# Fitting a helical minibinder to a Prevotella leucine-rich repeat protein

The site posed a problem of mixed chemistry. Its loops displayed aromatic rings among acidic side chains, small polar groups and an occasional basic residue, so a binder had to cover greasy surfaces without stranding the charges beside them. The target was a leucine-rich repeat domain-containing protein from Prevotella, possibly a single domain of it.

Target sequence: MTIPNSVTTIGDFAFCFCSGLTSVTIGNSVTTIGDYAFGGCSGLTSVTIPNSVTSIGEFAFQSCSGLTSVSIPNFVTSIGEYAFSHCPGLTSVTIGNSVTSIGDWAFRGCSGLTKLVFLAVEPPTCGEGVFEKVDKTSCQLLVPEESINKYKTADQWKEFLNILGYNGVDDVSVDTPDAVYEVYNLQGVRVGSGMREEEVSAGTLPHGVYILVSPQNRKKLKI

Starting minibinder, 91 residues: SERIKRRLRLFLRQEDLLAKLLKKGESDEEVLETQFENFVEPVELFFEKNGIPFKPVSSKDELSERMEKLRELLERAFERFDDDDFDRNRQ

Predicted structure:
Amino acid sequence: MTIPNSVTTIGDFAFCFCSGLTSVTIGNSVTTIGDYAFGGCSGLTSVTIPNSVTSIGEFAFQSCSGLTSVSIPNFVTSIGEYAFSHCPGLTSVTIGNSVTSIGDWAFRGCSGLTKLVFLAVEPPTCGEGVFEKVDKTSCQLLVPEESINKYKTADQWKEFLNILGYNGVDDVSVDTPDAVYEVYNLQGVRVGSGMREEEVSAGTLPHGVYILVSPQNRKKLKI
Amino acid sequence: SERIKRRLRLFLRQEDLLAKLLKKGESDEEVLETQFENFVEPVELFFEKNGIPFKPVSSKDELSERMEKLRELLERAFERFDDDDFDRNRQ
């Protein structure tokens, strides 16, 4: 299913209990995902949240039991209470660098999580039980390298046994199809400007390794 | 208390949607059971956090009966906080 680029808000309960919904592409004008908007979408396996989103409501993806991964874009500042509670199929989550707070039980019952990437330099303030029933002994928590010690000492974050550095050049990215990049070679020379990732991959650049830089992200691309 | 009433309204709307799905009979009952169990837990935690007595919903009862009991608990909680706000505002 595709939500058109003319839509600015996905309302509260808009797709609540749509068990037949298997995938959704959200248009690039949506700023708000409402409370319970995708709650109980048990057949939903993938969702792409565009960089335009600033607000993810309470319970927005609760009980999306088939959801396997999600990337929260860099303009989101808070994650609502229960937003991803009871998503046991969720194995990987990436959270952008502007999140400062995570609501009560936001990831409660994400028992399949093996990889969490939190790009915020300061550990977000956690409400009650944010990671309850997450296997913190095996799940890797990837954070900015300069922040590792902050996360090792912050409440709830410190419970993760595997806190590792994420240097921002890794190919783990916020998954948005409309992101554009300044492109550098390994010598630091800019070889492209304003390019989408697929344009870099399909373009005329020689095979090699490049650094893609956006206002929100840096990543390495081998072509 | 407005934050409490707002949350209770959200819970009542979610229960209403589940009950309508069950009444239609078009949904997989195992899916509805799972959705109901995942819904009950947030309600229980919210009641505990706010000092509202919560009687656990028995898993032995039929789903329709369990939904009805939960709705009654939610409605009683909402009325209690709504009456309290009304009484305070009268003074």
């Amino acid at each position: 299913m595709t939500i058109p680029n003319s839509v600015t808000t996905i309302g509260d309960f808009a797709f609540c209990f749509c068990s037949g919904l298997t995938s959704v592409t959200i248009g690039n004008s949506v700023t708000t995902i409402g409370d319970y908007a995708f709650g109980g979408c048990s057949g939903l396996t993938s969702v792409t949240i565009p960089n335009s989103v600033t607000s993810i409501g309470e319970f927005a993806f609760q009980s999306c039991s088939g959801l396997t991964s999600v990337s929260i874009p860099n303009f989101v500042t808070s994650i609502g209470e229960y937003a991803f509670s009871h998503c046991p199929g969720l194995t990987s989550v990436t959270i952008g660098n502007s999140v400062t707070s995570i609501g009560d039980w936001a990831f409660r019952g994400c028992s399949g999580l093996t990889k969490l990437v939190f790009l915020a330099v300061e550990p977000p303030t956690c409400g009650e039980g944010v990671f309850e029933k997450v296997d913190k002994t095996s799940c890797q928590l990837l954070v900015p390298e300069e922040s590792i010690n902050k996360y090792k000492t912050a409440d709830q974050w410190k419970e993760f046994l595997n806190i590792l550095g994420y240097n921002g050049v890794d190919d783990v990215s916020v998954d948005t199809p409309d992101a554009v990049y300044e492109v550098y070679n390994l010598q630091g020379v800019r070889v492209g400007s304003g390019m989408r990732e697929e344009e870099v991959s399909a373009g005329t650049l020689p095979h090699g390794v490049y650094i893609l830089v956006s206002p929100q992200n840096r990543k390495k691309l081998k072509i | 208390s407005e934050r409490i009433k707002r949350r209770l309204r959200l819970f009542l709307r979610q229960e209403d949607l589940l009950a309508k799905l069950l009444k239609k009979g078009e949904s997989d009952e195992e899916v509805l059971e799972t959705q109901f169990e995942n819904f009950v837990e947030p309600v229980e935690l919210f009641f505990e956090k706010n000092g509202i007595p919560f009687k656990p919903v028995s898993s032995k009862d039929e789903l329709s009966e369990r939904m009805e009991k939960l709705r009654e608990l939610l409605e009683r909680a909402f009325e209690r906080f709504d009456d309290d706000d009304f009484d305070r505002n009268r003074q």

Binder helix 1 lay across target F13, F17, Y36 and F59, while helix 2 reached target Y82, H86 and W105. Every structure and every change in binding described here was predicted by computation rather than measured. Each round edited the baseline, meaning the best design up to that point.

## Round 1

R7E, N38D, E41M and L45N were made together. Binder R7 had formed salt bridges with target E58 and E81, and N38 had hydrogen-bonded to target Q62 and S63. Binder E41 had engaged target H86, R108 and K133, and L45 had rested on target W105.

Predicted affinity fell sharply, and no reliable complex emerged. Placing an acid beside target acids was a plausible cause, though any of the four edits could have contributed.

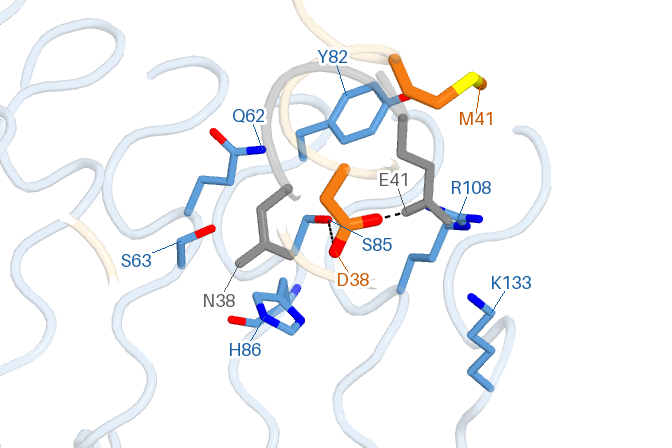
N38D and E41M near target Q62, S63, H86 and R108, with old side chains gray, new ones orange and target residues blue. Only one of the repeated predictions is pictured each time, with dashes for its possible hydrogen bonds; the discussion ignores those that don't recur across predictions.

## Round 2

The edits were R6E, Q14R and L45F. Binder R6 had paired with target D35 and E58, Q14 had touched target F17 and hydrogen-bonded to Y36, and L45 had met target W105.

The set was computed to be strongly unfavorable, with no trustworthy placement of the binder. Reversing the charge at position 6 probably turned attraction into repulsion, but its effect was not isolated.

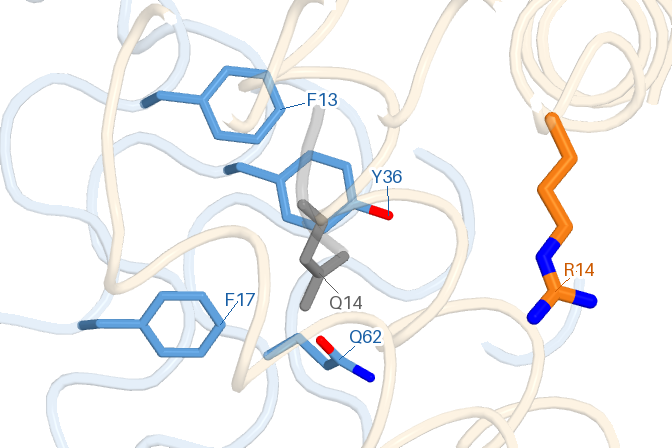
Q14R, laid onto the baseline pose, beside target F13, F17, Y36 and Q62.

## Round 3

F11R and R13K altered helix 1, where F11 had packed against target F59 and R13 against target F13.

Predicted affinity dropped steeply, leaving the new contacts uncertain. Trading a ring for a charge next to target F59 seemed the harsher edit, although lysine would also lack arginine's flat stacking surface.

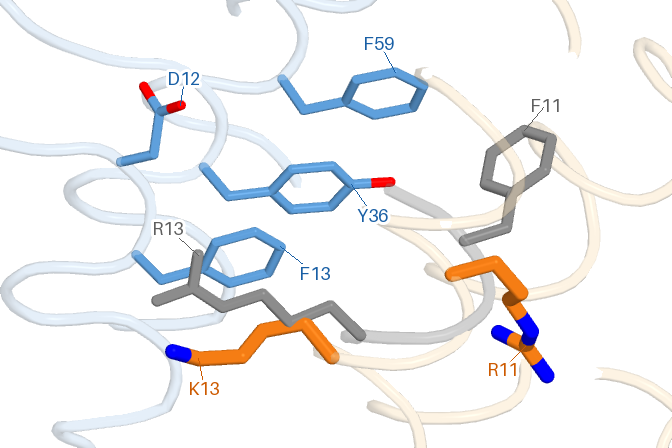
R13K and F11R with target D12, F13, Y36 and F59.

## Round 4

Helix 2 received Q35L and K49D. Binder Q35 had lain against target F17 and G40, and K49 had formed a salt bridge with target D104.

The pair was computed to be highly unfavorable, and the starting design remained the baseline. No dependable pose was found, but an aspartate facing target D104 may have been repelled.

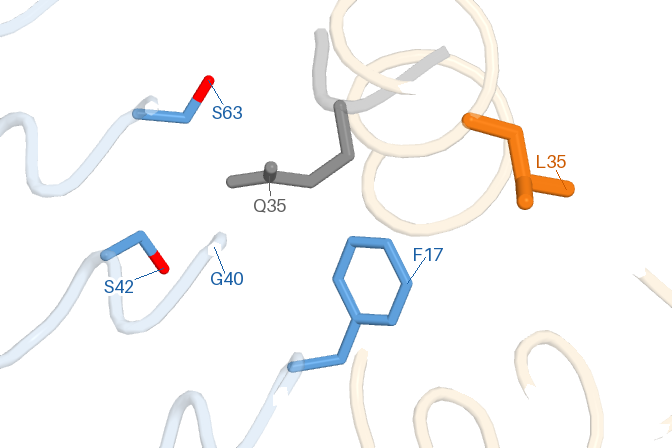
Q35L, superimposed on the baseline pose, near target F17, G40, S42 and S63.

## Round 5

This round combined E29Y, E41D and P42L. Binder E29 had made no lasting target contact, E41 had bonded to target H86, R108 and K133, and P42 had sat against target F59 and Y82.

Predicted affinity rose, and all three edits entered the baseline. Binder L42 kept the proline's partners, added target Q62, S85 and H86, and made a backbone hydrogen bond with Y82. Binder D41 held target H86 and R108 but not K133, while Y29 stayed out of the interface. Elsewhere, binder N38 gained a hydrogen bond to target H86, and Q14 lost one to target Y36.

Leucine reaches farther than proline and suits a helix better, which could explain the gain, although P42L was never tested alone.

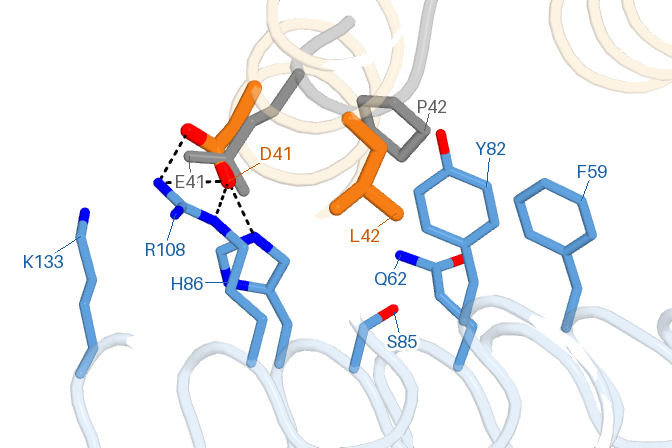
P42L and E41D among target F59, Q62, Y82, S85, H86 and R108.

## Round 6

Q14Y and L21R came next. In the baseline, Q14 had touched target F13 and Y36, and L21 had touched target F17.

The pair was computed to be favorable and was carried forward. Binder Y14 spread across target F13, C16, F17 and Y36 and hydrogen-bonded to Q62, while R21 still leaned on target F17. Binder R6 also gained a salt bridge to target D12. A ring with a polar tip plausibly suited this aromatic patch and its polar rim, though R21 may have shared the credit.

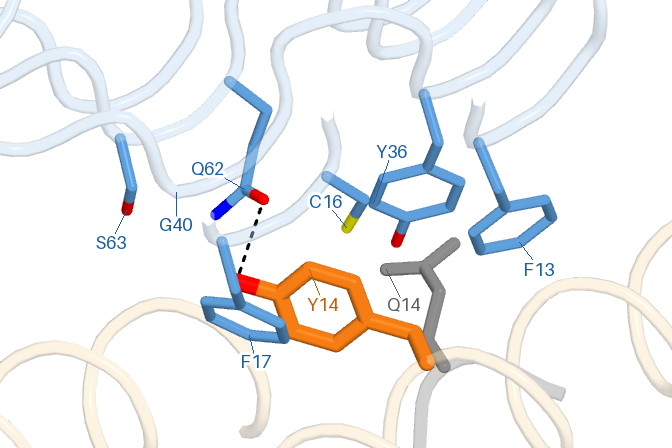
Q14Y with target F13, C16, F17, Y36 and Q62.

## Round 7

L17M was paired with D28P. Binder L17 had covered target F13, C16 and F17, whereas D28 lay in a loop without a regular target partner.

A large fall in predicted affinity followed, and the baseline stood. With no reliable pose, contacts could not show whether the flexible methionine or the backbone-restricting proline mattered.

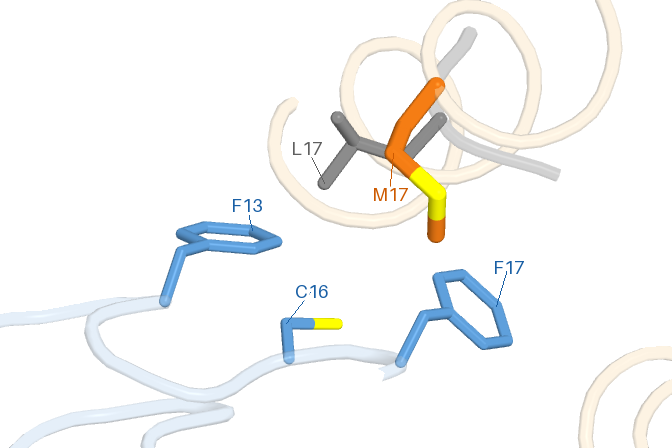
L17M, laid onto the baseline pose, against target F13, C16 and F17.

## Round 8

The edits were R7I, L17M and L73V. Binder R7 had bridged to target E58 and E81 and lain against F59 and Y82. Binder L17 had covered target F13, C16 and F17, and L73, in helix 3, had no persistent target contact.

This combination was computed to be very unfavorable and gave no credible complex. Lost salt bridges or a less stable helix 3 were possible reasons, neither of them established.

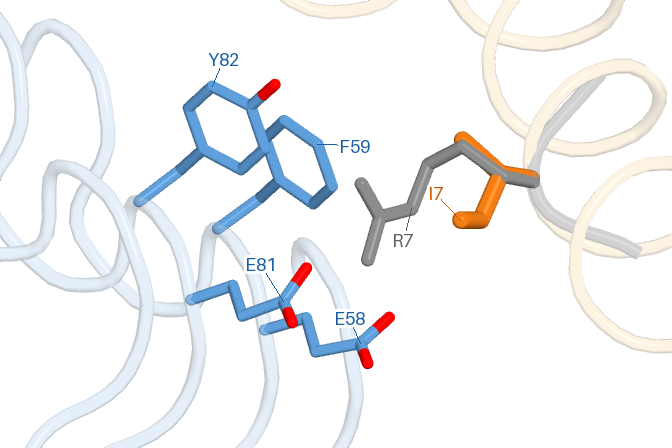
R7I, placed on the baseline pose, near target E58, F59, E81 and Y82.

## Round 9

R7I and L17M were combined with F11M and S27G. Binder R7 and L17 had the partners just described, F11 had rested on target F59, and loop residue S27 had no stable target contact.

Predicted affinity rose, and the four edits joined the baseline. Binder I7 packed against target E58 and F59 without the old salt bridges, while M11 and M17 kept their predecessors' partners. Binder L10 gained target F59, although Y14 lost target F13, R6 lost target D12, and N38 lost its hydrogen bond to target S63.

Since R7I and L17M had also appeared in round 8, their effect apparently depended on context. A pliable M11 may have let helix 1 settle around target F59, but the glycine or the retained L73 could also account for the difference.

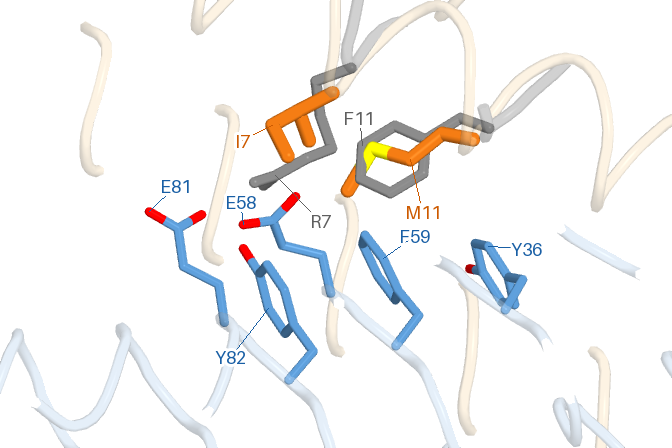
R7I and F11M beside target Y36, E58, F59, E81 and Y82.

## Round 10

I7P, M11E, R21M and D41S were introduced. Binder I7 and M11 had shared target F59, R21 had touched target F17, and D41 had bonded to target H86 and R108.

Predicted affinity fell far below the baseline, and the binder's position was unresolved. Proline could have distorted helix 1, glutamate put a charge at a nonpolar contact, and serine could not form the salt bridge to target R108.

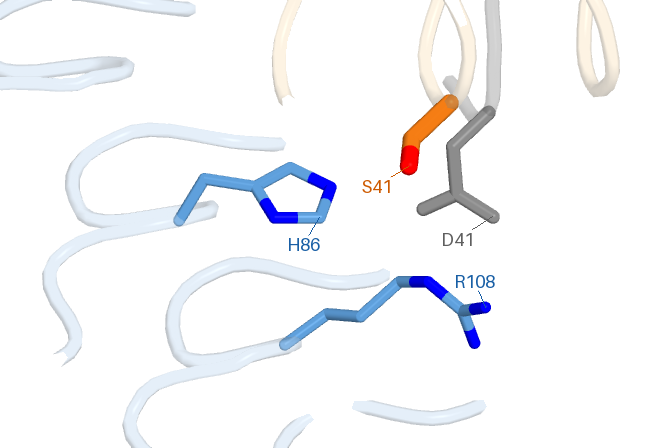
D41S, overlaid on the baseline pose, with target H86 and R108.

## Round 11

L12I and E75K changed helices 1 and 3, at positions that had made no sustained contact with the target.

Predicted affinity was essentially unchanged, so the baseline was retained. Neither new side chain engaged the target, which probably explained the tolerance.

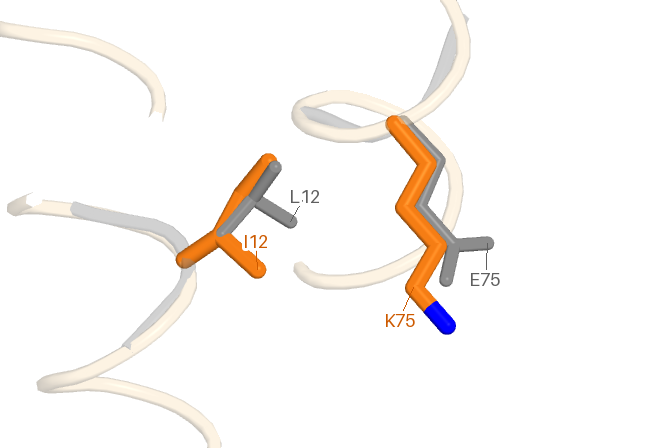
L12I and E75K, with no target residue close enough to draw.

## Round 12

D16K was tried with D28P. Neither binder aspartate had held a steady target partner.

The pair was computed to be about neutral and was not adopted. Both new residues stayed off the interface. Because this variant contained both M17 and P28, the loss in round 7 seemed specific to that earlier background, for reasons the contacts did not reveal.

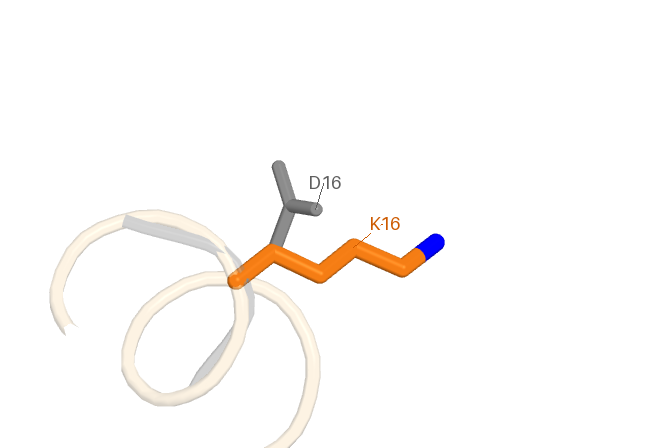
D16K, with no target residue near enough to show.

## Round 13

This round made L10V, R13Y, L18S and F46Y. Binder L10 had spanned target F13, D35, Y36, E58 and F59. Binder R13 had met target F13, L18 had met target F17, and F46 had only grazed target Y82 and W105.

The edits were computed to be severely unfavorable, and no convincing pose remained. Shortening the two leucines may have uncovered target rings, though the tyrosines could not be cleared of blame.

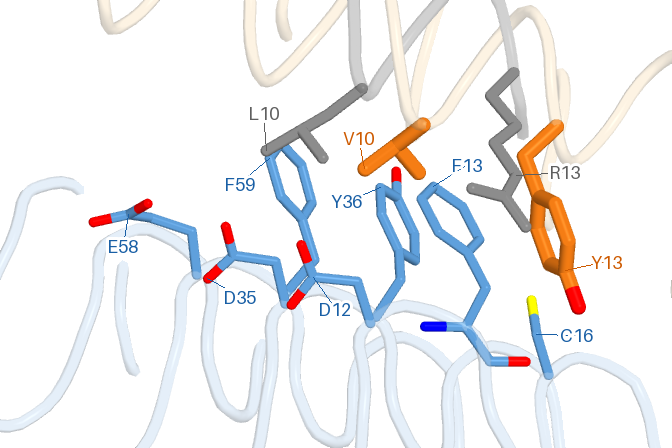
L10V and R13Y, laid onto the baseline pose, near target F13, D35, Y36, E58 and F59.

## Round 14

Y14L, M17E, R21K and F46L were made together. Binder Y14 had covered target C16, F17 and Y36, and M17 had covered target F13, C16 and F17. Binder R21 had leaned on target F17, and F46 had brushed target Y82 and W105.

Predicted affinity fell, and the baseline stayed. Binder L14 lost target C16 and E17 lost target F13, while K21 added a hydrogen bond to the backbone of target F17 and L46 remained marginal. Thinner nonpolar coverage probably outweighed the new contacts.

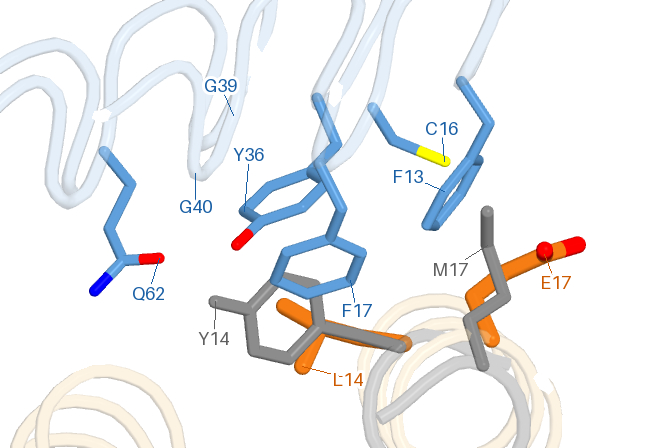
Y14L and M17E with target F13, C16, F17 and Y36.

## Round 15

Y14W accompanied K49L. Binder Y14 had packed against target C16, F17 and Y36, and K49 had lain along target W105 while pairing with D104.

Predicted affinity fell heavily, with no interpretable complex, and both edits were dropped. Tryptophan may have been too bulky, and leucine could not keep the salt bridge, but the two effects were not separated.

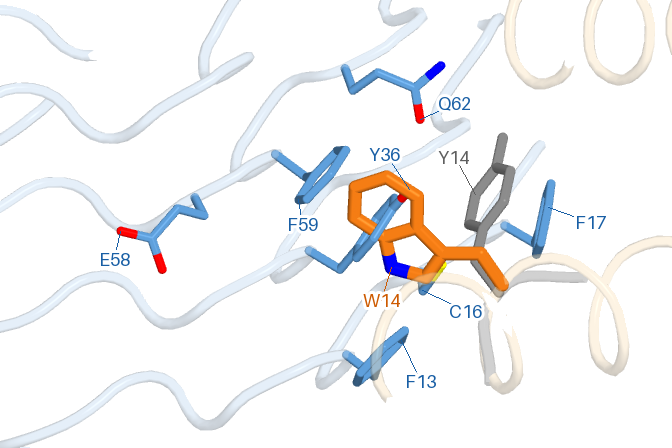
Y14W, superimposed on the baseline pose, among target F13, C16, F17, Y36 and Q62.

## What the predictions favored

The best design came from round 9, with predicted affinity far above that of the start. It carried R7I, F11M, Q14Y, L17M, L21R, S27G, E29Y, E41D and P42L, and its interface was modelled with confidence.

Final sequence: SERIKRILRLMLRYEDMLAKRLKKGEGDYEVLETQFENFVDLVELFFEKNGIPFKPVSSKDELSERMEKLRELLERAFERFDDDDFDRNRQ

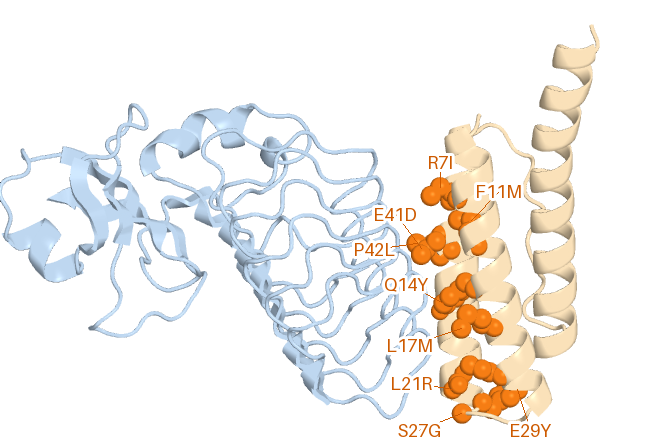
The whole final complex, with the target pale blue, the binder pale orange and side chains that differ from the start as orange spheres.

The predictions favored broad nonpolar coverage of the target's rings. Binder I7, L10 and M11 gathered around target F59, while Y14, M17, L18 and the long side chain of R21 surrounded target F17. On helix 2, leucine at position 42 reached target Y82 and H86, and L45 covered target W105. Tyrosine was the preferred residue at binder position 14, where variants carrying arginine, leucine or tryptophan all lost predicted affinity.

Around that core, the favored design kept complementary charges: binder R3 with target E81, R6 with target D35 and E58, D41 with target R108, and K49 with target D104. Binder Q35 and N38 supplied hydrogen bonds to target G40 and H86, respectively.

The predictions argued against acids facing the target's acids, charges at binder positions 11 and 17, smaller residues at 10 and 18, and proline at the helical contact positions 7 and 42. Because every edit was tested in company, these preferences remained inferences about combinations, and an edit rejected in one background could still belong in another.